# Editing a minibinder against ribosomal protein bL9

The binder covered a broad surface of the bacterial large ribosomal subunit protein bL9, running from loops near the N-terminus, across a long helix, to a charged patch in the C-terminal region.

Target sequence: MRVILQKPVENLGAPGDVVEVADGYARNYLVPRGLAVKATKGAMRHAESLRRAHEARVAKARAEAEAAAQRISAAALRIPARVGEEGKLFGSITAEQIAEEIERQAGVAVDRHDVRLDQPIRSVGVHEVRVHLFAGVDPVVQVEVVPAG

Starting design, a 75-residue minibinder: FLERIYRRMREYFERYRDEMSEYEEDMFRIIFIKLRVFMRRNRGNNIEDFIEFLRQLDEDELIIIRRFLRRILRQ

Modelled complex:
């Protein structure tokens, strides 16, 4: 039996997918629970609507991420740190600190796991740090580490 | 609490992303964005705050996140 999924079904598919399943599975599990409907010609138009709704959800999320990326790219983060000899810090600047400064200065909620920092920053100067916001949205923020007094 | 949930979701996503459909991957990324925004607004991190976050999700988002929660809670 061909059915159109109305909800995500693990190991079967996404809303709007047309799948072939055993008749009993469709009639006794999927259809009664509202997880699928029989794949009729009229139902196929609804299936397209479900797929378009998901595409719109993704497009909205991407647009919001792109707006956030512009705010991050426009930010010039200045992080004061204690400096020892030769411009080296006594400690380091971590991904968590950078995420906190992005939120404070650019108003964008960023988790430390999304800040792409191979090693903590240990020197003064300007460092370019990439931040992951969404699929294909990975802005670069300029982080200037300055001596604290 | 919420930061720990977020971290575990990130770990689950990275471990299993190659086994996920494009739909599932998109849904997790959308849920991550929503949780990050919620955590920014709710600095008190308890189970009631997480339940309130879940109430803001639509049914399809809830279906996806429940798969993760079942796995993490059955450890």
């Amino acid at each position: 039996m061909r059915v159109i999924l109305q909800k995500p079904v693990e190991n079967l598919g996404a809303p709007g997918d047309v799948v072939e399943v055993a008749d009993g599975y469709a009639r006794n599990y999927l259809v009664p629970r509202g997880l699928a409907v029989k794949a009729t010609k009229g139902a196929m138009r609804h299936a397209e609507s479900l797929r378009r709704a998901h595409e719109a959800r993704v497009a909205k999320a991407r647009a919001e991420a792109e707006a956030a990326a512009q705010r991050i790219s426009a930010a010039a983060l200045r992080i004061p740190a204690r400096v020892g000899e030769e411009g080296k810090l006594f400690g380091s600047i971590t991904a968590e600190q950078i995420a906190e400064e992005i939120e404070r200065q650019a108003g964008v909620a960023v988790d430390r796991h999304d800040v792409r920092l191979d090693q903590p920053i240990r020197s003064v100067g300007v460092h370019e740090v990439r931040v992951h916001l969404f699929a294909g949205v990975d802005p670069v923020v300029q982080v200037e580490v300055v001596p604290a007094g | 609490f919420l930061e720990r949930i977020y971290r575990r979701m990130r770990e689950y996503f990275e471990r299993y992303r190659d086994e996920m459909s494009e739909y599932e991957e998109d849904m997790f990324r959308i849920i991550f964005i929503k949780l990050r925004v919620f955590m920014r607004r709710n600095r008190g991190n308890n189970i009631e705050d997480f339940i309130e976050f879940l109430r803001q999700l639509d049914e399809d988002e809830l279906i996806i996140i429940r798969r993760f929660l079942r796995r993490i809670l059955r450890q």

All structures and outcomes here were computed rather than measured, with each effect judged by comparing predicted interfaces.

At the start, binder helix 1 faced target D111 to D114. Helix 2 lay against target H54, R57, V58 and F134, while helix 4 met target K7, P8 and E10. Every edit was made in the binder, on the running best, which was initially the starting design.

## Step 1: E59D/I63F/I64R

With E59D/I63F/I64R, the complex was predicted to be far less stable. Binder E59 had formed a salt bridge with target K7, and both isoleucines had rested on target P8. The variant could not be placed reliably, and no single edit could be blamed.

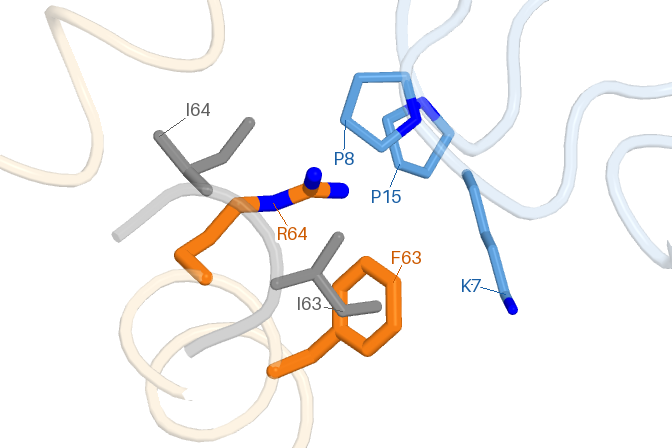
I63F and I64R near target K7, P8 and P15, with old side chains gray, new ones orange and target residues blue. Only one of the repeated predictions is pictured each time, with dashes for its possible hydrogen bonds; the text goes by what most predictions agree on, which may be fewer bonds.

## Step 2: R29K/I33Q/E61D

The R29K/I33Q/E61D change sharply decreased predicted affinity. Binder R29 had hydrogen-bonded to target H132 and, like binder I33, leaned on target F134, whereas binder E61 had only grazed target R57. No dependable binding mode emerged. Polar glutamine may have been a poor partner for the aromatic ring, but its effect was not isolated.

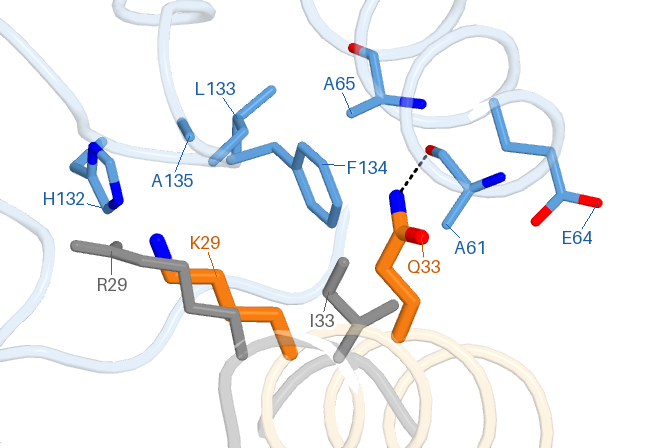
R29K and I33Q near target A61, H132, F134 and A135.

## Step 3: Y23S

Y23S was predicted to make a poorer binder than the running best. The tyrosine had spanned target P8, A14, P15 and H54. Serine kept target A14 and hydrogen-bonded to target D17, and the binder shifted. The new bond apparently could not replace the packing of a broad ring.

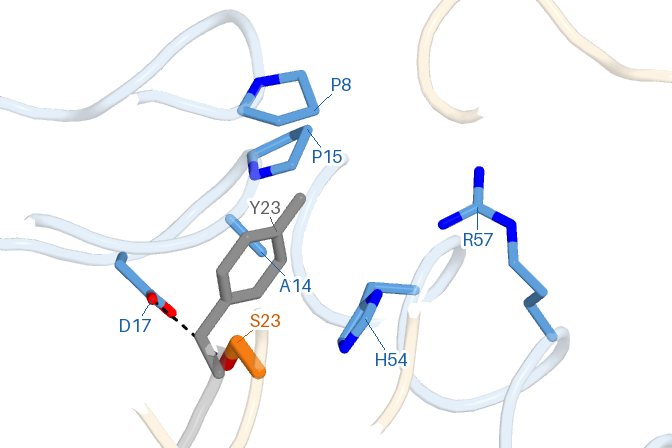
Y23S beside target P8, A14, P15, D17 and H54.

## Step 4: I33L/D58Y/R67N

The I33L/D58Y/R67N mutant was expected to bind less avidly. Binder L33 lost steady contact with target F134, as did binder N67 with target E10. Binder Y58 lay against target R57 but could not keep aspartate's salt bridge. Any of these losses could have contributed.

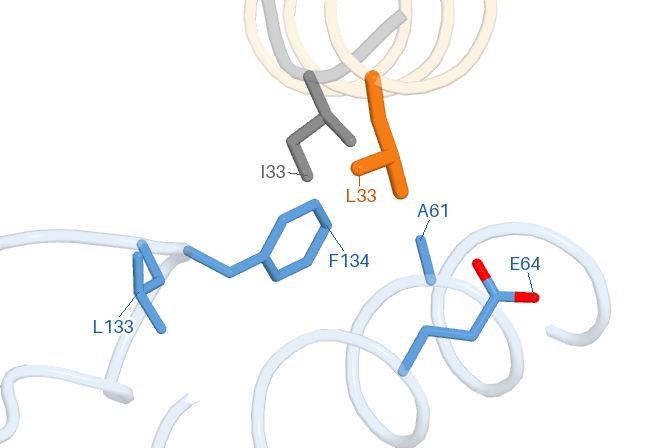
I33L near target A61, E64, L133 and F134.

## Step 5: E3Q

With E3Q, the modelled complex was about as stable as before, and the edit was not kept. The glutamate had paired with target R112 while sitting near the acidic target residues E96 and D111. Glutamine made no lasting contact, so the lost attraction and relieved repulsion may have cancelled.

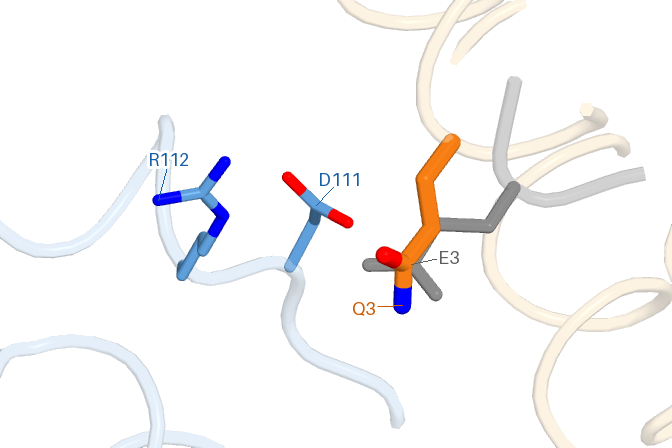
E3Q near target D111 and R112.

## Step 6: R67K

The R67K change decreased predicted affinity. Lysine kept the positive charge and still touched target E10, so the local contacts did not explain the result. Farther away, binder E3 lost its salt bridge to target R112, and binder Y6 its hydrogen bond to target D114.

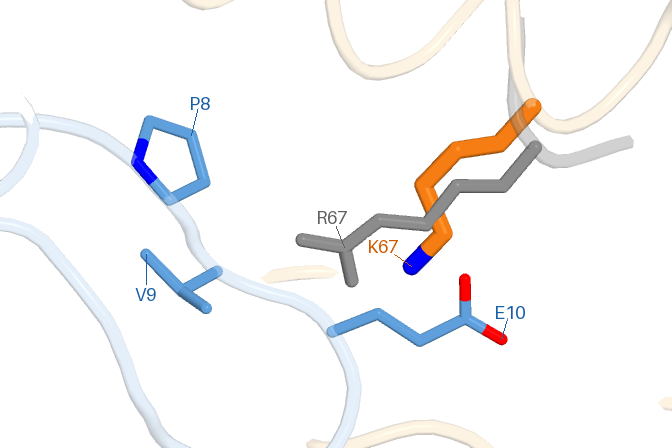
R67K beside target P8, V9 and E10.

## Step 7: D26G/M27Q/R43Q

D26G/M27Q/R43Q gave a far poorer predicted binder. Binder D26 had hydrogen-bonded to target H54 and touched target V58, and binder M27 had lain on target H54 and R57. Binder R43 had no regular partner. The variant's placement was uncertain, but lost packing and glycine's tendency to loosen helices were plausible causes.

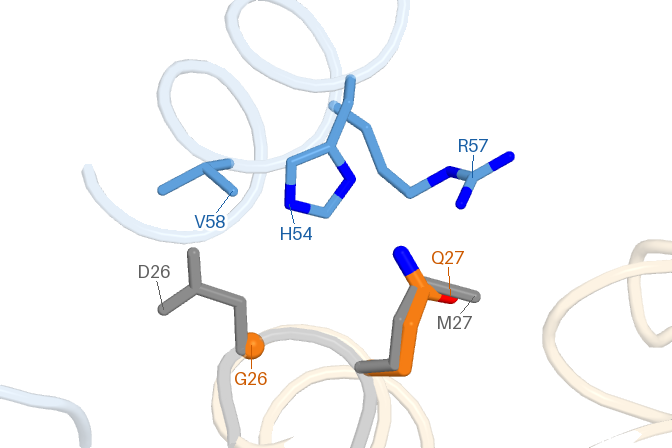
D26G and M27Q near target H54, R57 and V58, with the variant laid onto the earlier design's pose.

## Step 8: R10S/I33E/E59R

The R10S/I33E/E59R mutant was expected to bind far less avidly. Binder R10 and E59 had formed salt bridges with target D114 and K7 respectively, and binder I33 had met target F134. No trustworthy arrangement was found. Removing complementary charges and putting a carboxylate beside a hydrophobic ring could both have hurt.

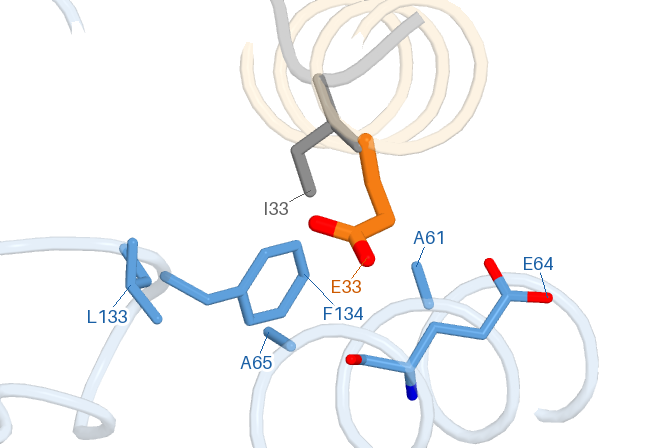
I33E near target A61, E64, L133 and F134.

## Step 9: I64Y

With I64Y alone, the complex was predicted to be far less stable. Isoleucine had rested on target P8. Tyrosine may have been too bulky there, although without a reliable placement its contacts were unknown.

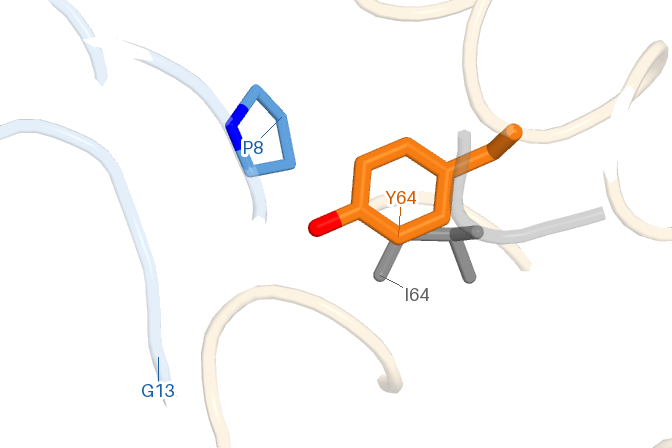
I64Y near target P8 and G13.

## Step 10: R29E

The R29E change increased predicted affinity and gave a new running best. Like arginine, glutamate hydrogen-bonded to target H132 and touched target F134 and A135. New salt bridges appeared elsewhere, from binder E61 to target R57 and from binder R71 to target E10, suggesting an indirect benefit.

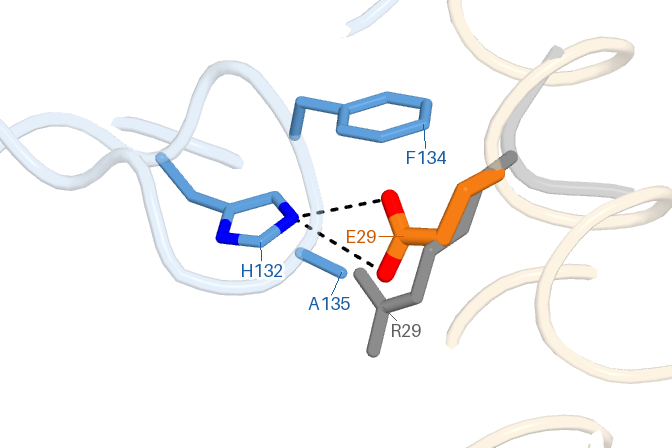
R29E beside target H132, F134 and A135.

## Step 11: D60W

D60W was predicted to make a poorer binder than the running best. Tryptophan kept contact with target P8 and reached target P15, but gave up aspartate's salt bridge to target K7. Binder R67 also replaced binder R71 in pairing with target E10. The added packing apparently did not cover the cost of this large, uncharged ring.

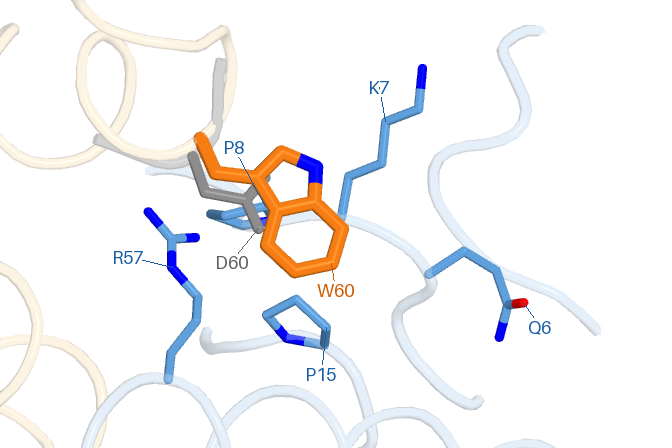
D60W near target K7, P8, P15 and R57.

## Step 12: R7N/R17E/E29R

The R7N/R17E/E29R mutant was expected to bind about as well as the running best, and was not kept. Binder position 7 let go of target H113, while position 17 had no steady partner either way. The restored arginine touched target F134 without bonding to target H132. The other edits, or a new salt bridge from binder R10 to target D111, may have offset the reversal of R29E.

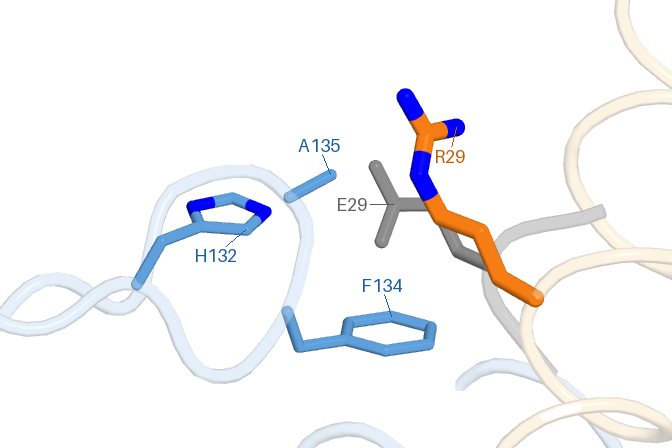
E29R beside target H132, F134 and A135.

## Step 13: V37Y/M39D/I63E

With V37Y/M39D/I63E, the modelled complex was less stable. Binder Y37 made fuller contact with target A109, while binder position 39 lost its faint touch on target D111. Binder E63 kept target P8 but lost target K7, despite their opposite charges. Binder D60 and I64 also left target P8, so looser packing on that loop may have mattered.

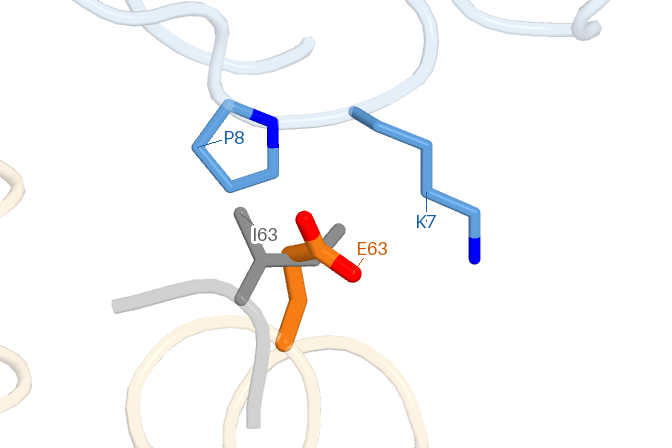
I63E beside target K7 and P8.

## Step 14: E14Y/F32G/R40E

The E14Y/F32G/R40E change increased predicted affinity and was carried forward with R29E. Binder R40 had paired with target E103; after a shift in the binder's position, E40 paired with target R71 instead. Binder Y14 lay on target H113 and hydrogen-bonded to target D114, where glutamate had made no lasting contact. Binder position 32 remained without a partner. Either new anchor could have helped.

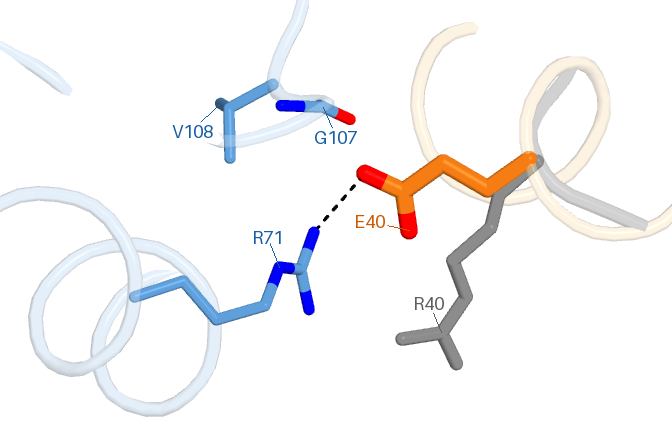
R40E near target R71, G107 and V108, with the old binder laid onto the new pose.

## Step 15: R7S/I33V/D60F

R7S/I33V/D60F gave a better predicted binder, which became the running best. Binder S7 hydrogen-bonded to target D111 and R112, whereas arginine had only brushed the former. Binder V33 kept target A61 and F134 but left target E64. Binder F60 traded a salt bridge for packing against target K7, P8, P15 and L50. Phenylalanine may have fitted this largely nonpolar patch better than tryptophan, though the accompanying edits could also explain the gain.

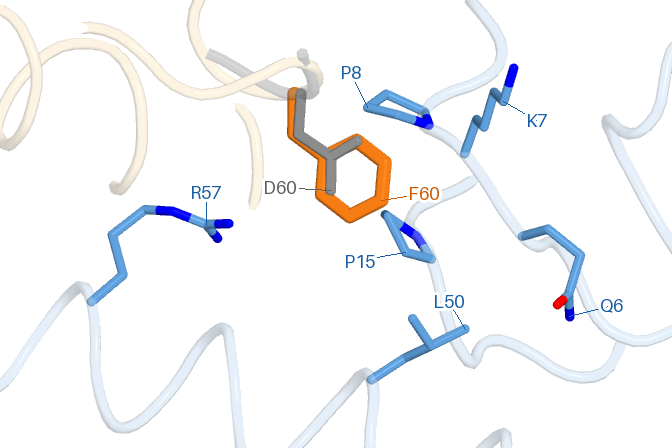
D60F among target K7, P8, P15 and L50.

## Step 16: I30Q

The I30Q mutant was expected to bind far less avidly. Glutamine still touched target R57, V58 and A61 but lost target F134, and binder D26 lost its hydrogen bond to target H54. A polar amide probably suited this hydrophobic site poorly.

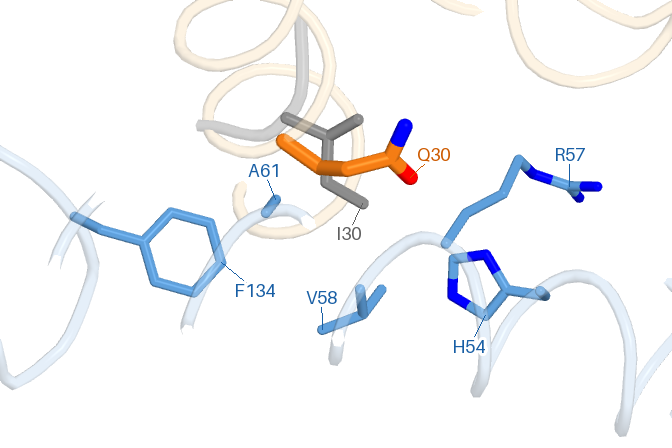
I30Q among target H54, R57, V58, A61 and F134.

## The overall best

The design from step 15 carried R7S/E14Y/R29E/F32G/I33V/R40E/D60F. It was predicted to bind far better than the start, with a confidently modelled interface.

Final sequence: FLERIYSRMREYFYRYRDEMSEYEEDMFEIIGVKLRVFMERNRGNNIEDFIEFLRQLDEFELIIIRRFLRRILRQ

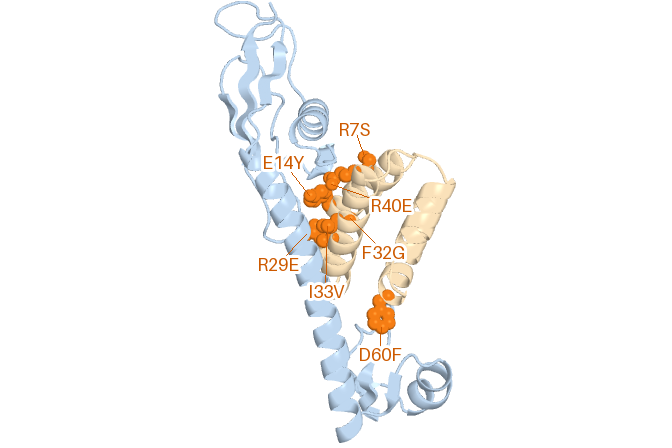
The final complex, with the target pale blue, the binder pale orange and side chains that differ from the start as orange spheres.

## What this target wants from a binder

The predictions favored a hydrophobic center on binder helix 2, with isoleucine at 30 and isoleucine or valine at 33 against target A61 and F134. Over target P8 and P15, they favored tyrosine at binder position 23 and, in combination with other edits, phenylalanine at 60. Nearby, the best design kept isoleucines at 63 and 64, although the latter no longer rested on target P8.

Around this center, they favored polar partners, most clearly binder E29 by target H132. With less direct support, these included binder D26 by target H54, binder S7, R10 and Y14 along target D111 to D114, and binder E40 by target R71. Acidic side chains at binder positions 58, 59 and 61 matched target R57 and K7, while binder arginines 67 and 71 faced target E10.

In the binder, the predictions argued against serine at 23, glutamine at 30, tryptophan at 60, tyrosine at 64 and even lysine at 67. Polar side chains at 33 also looked best avoided, though they were tried only alongside other edits.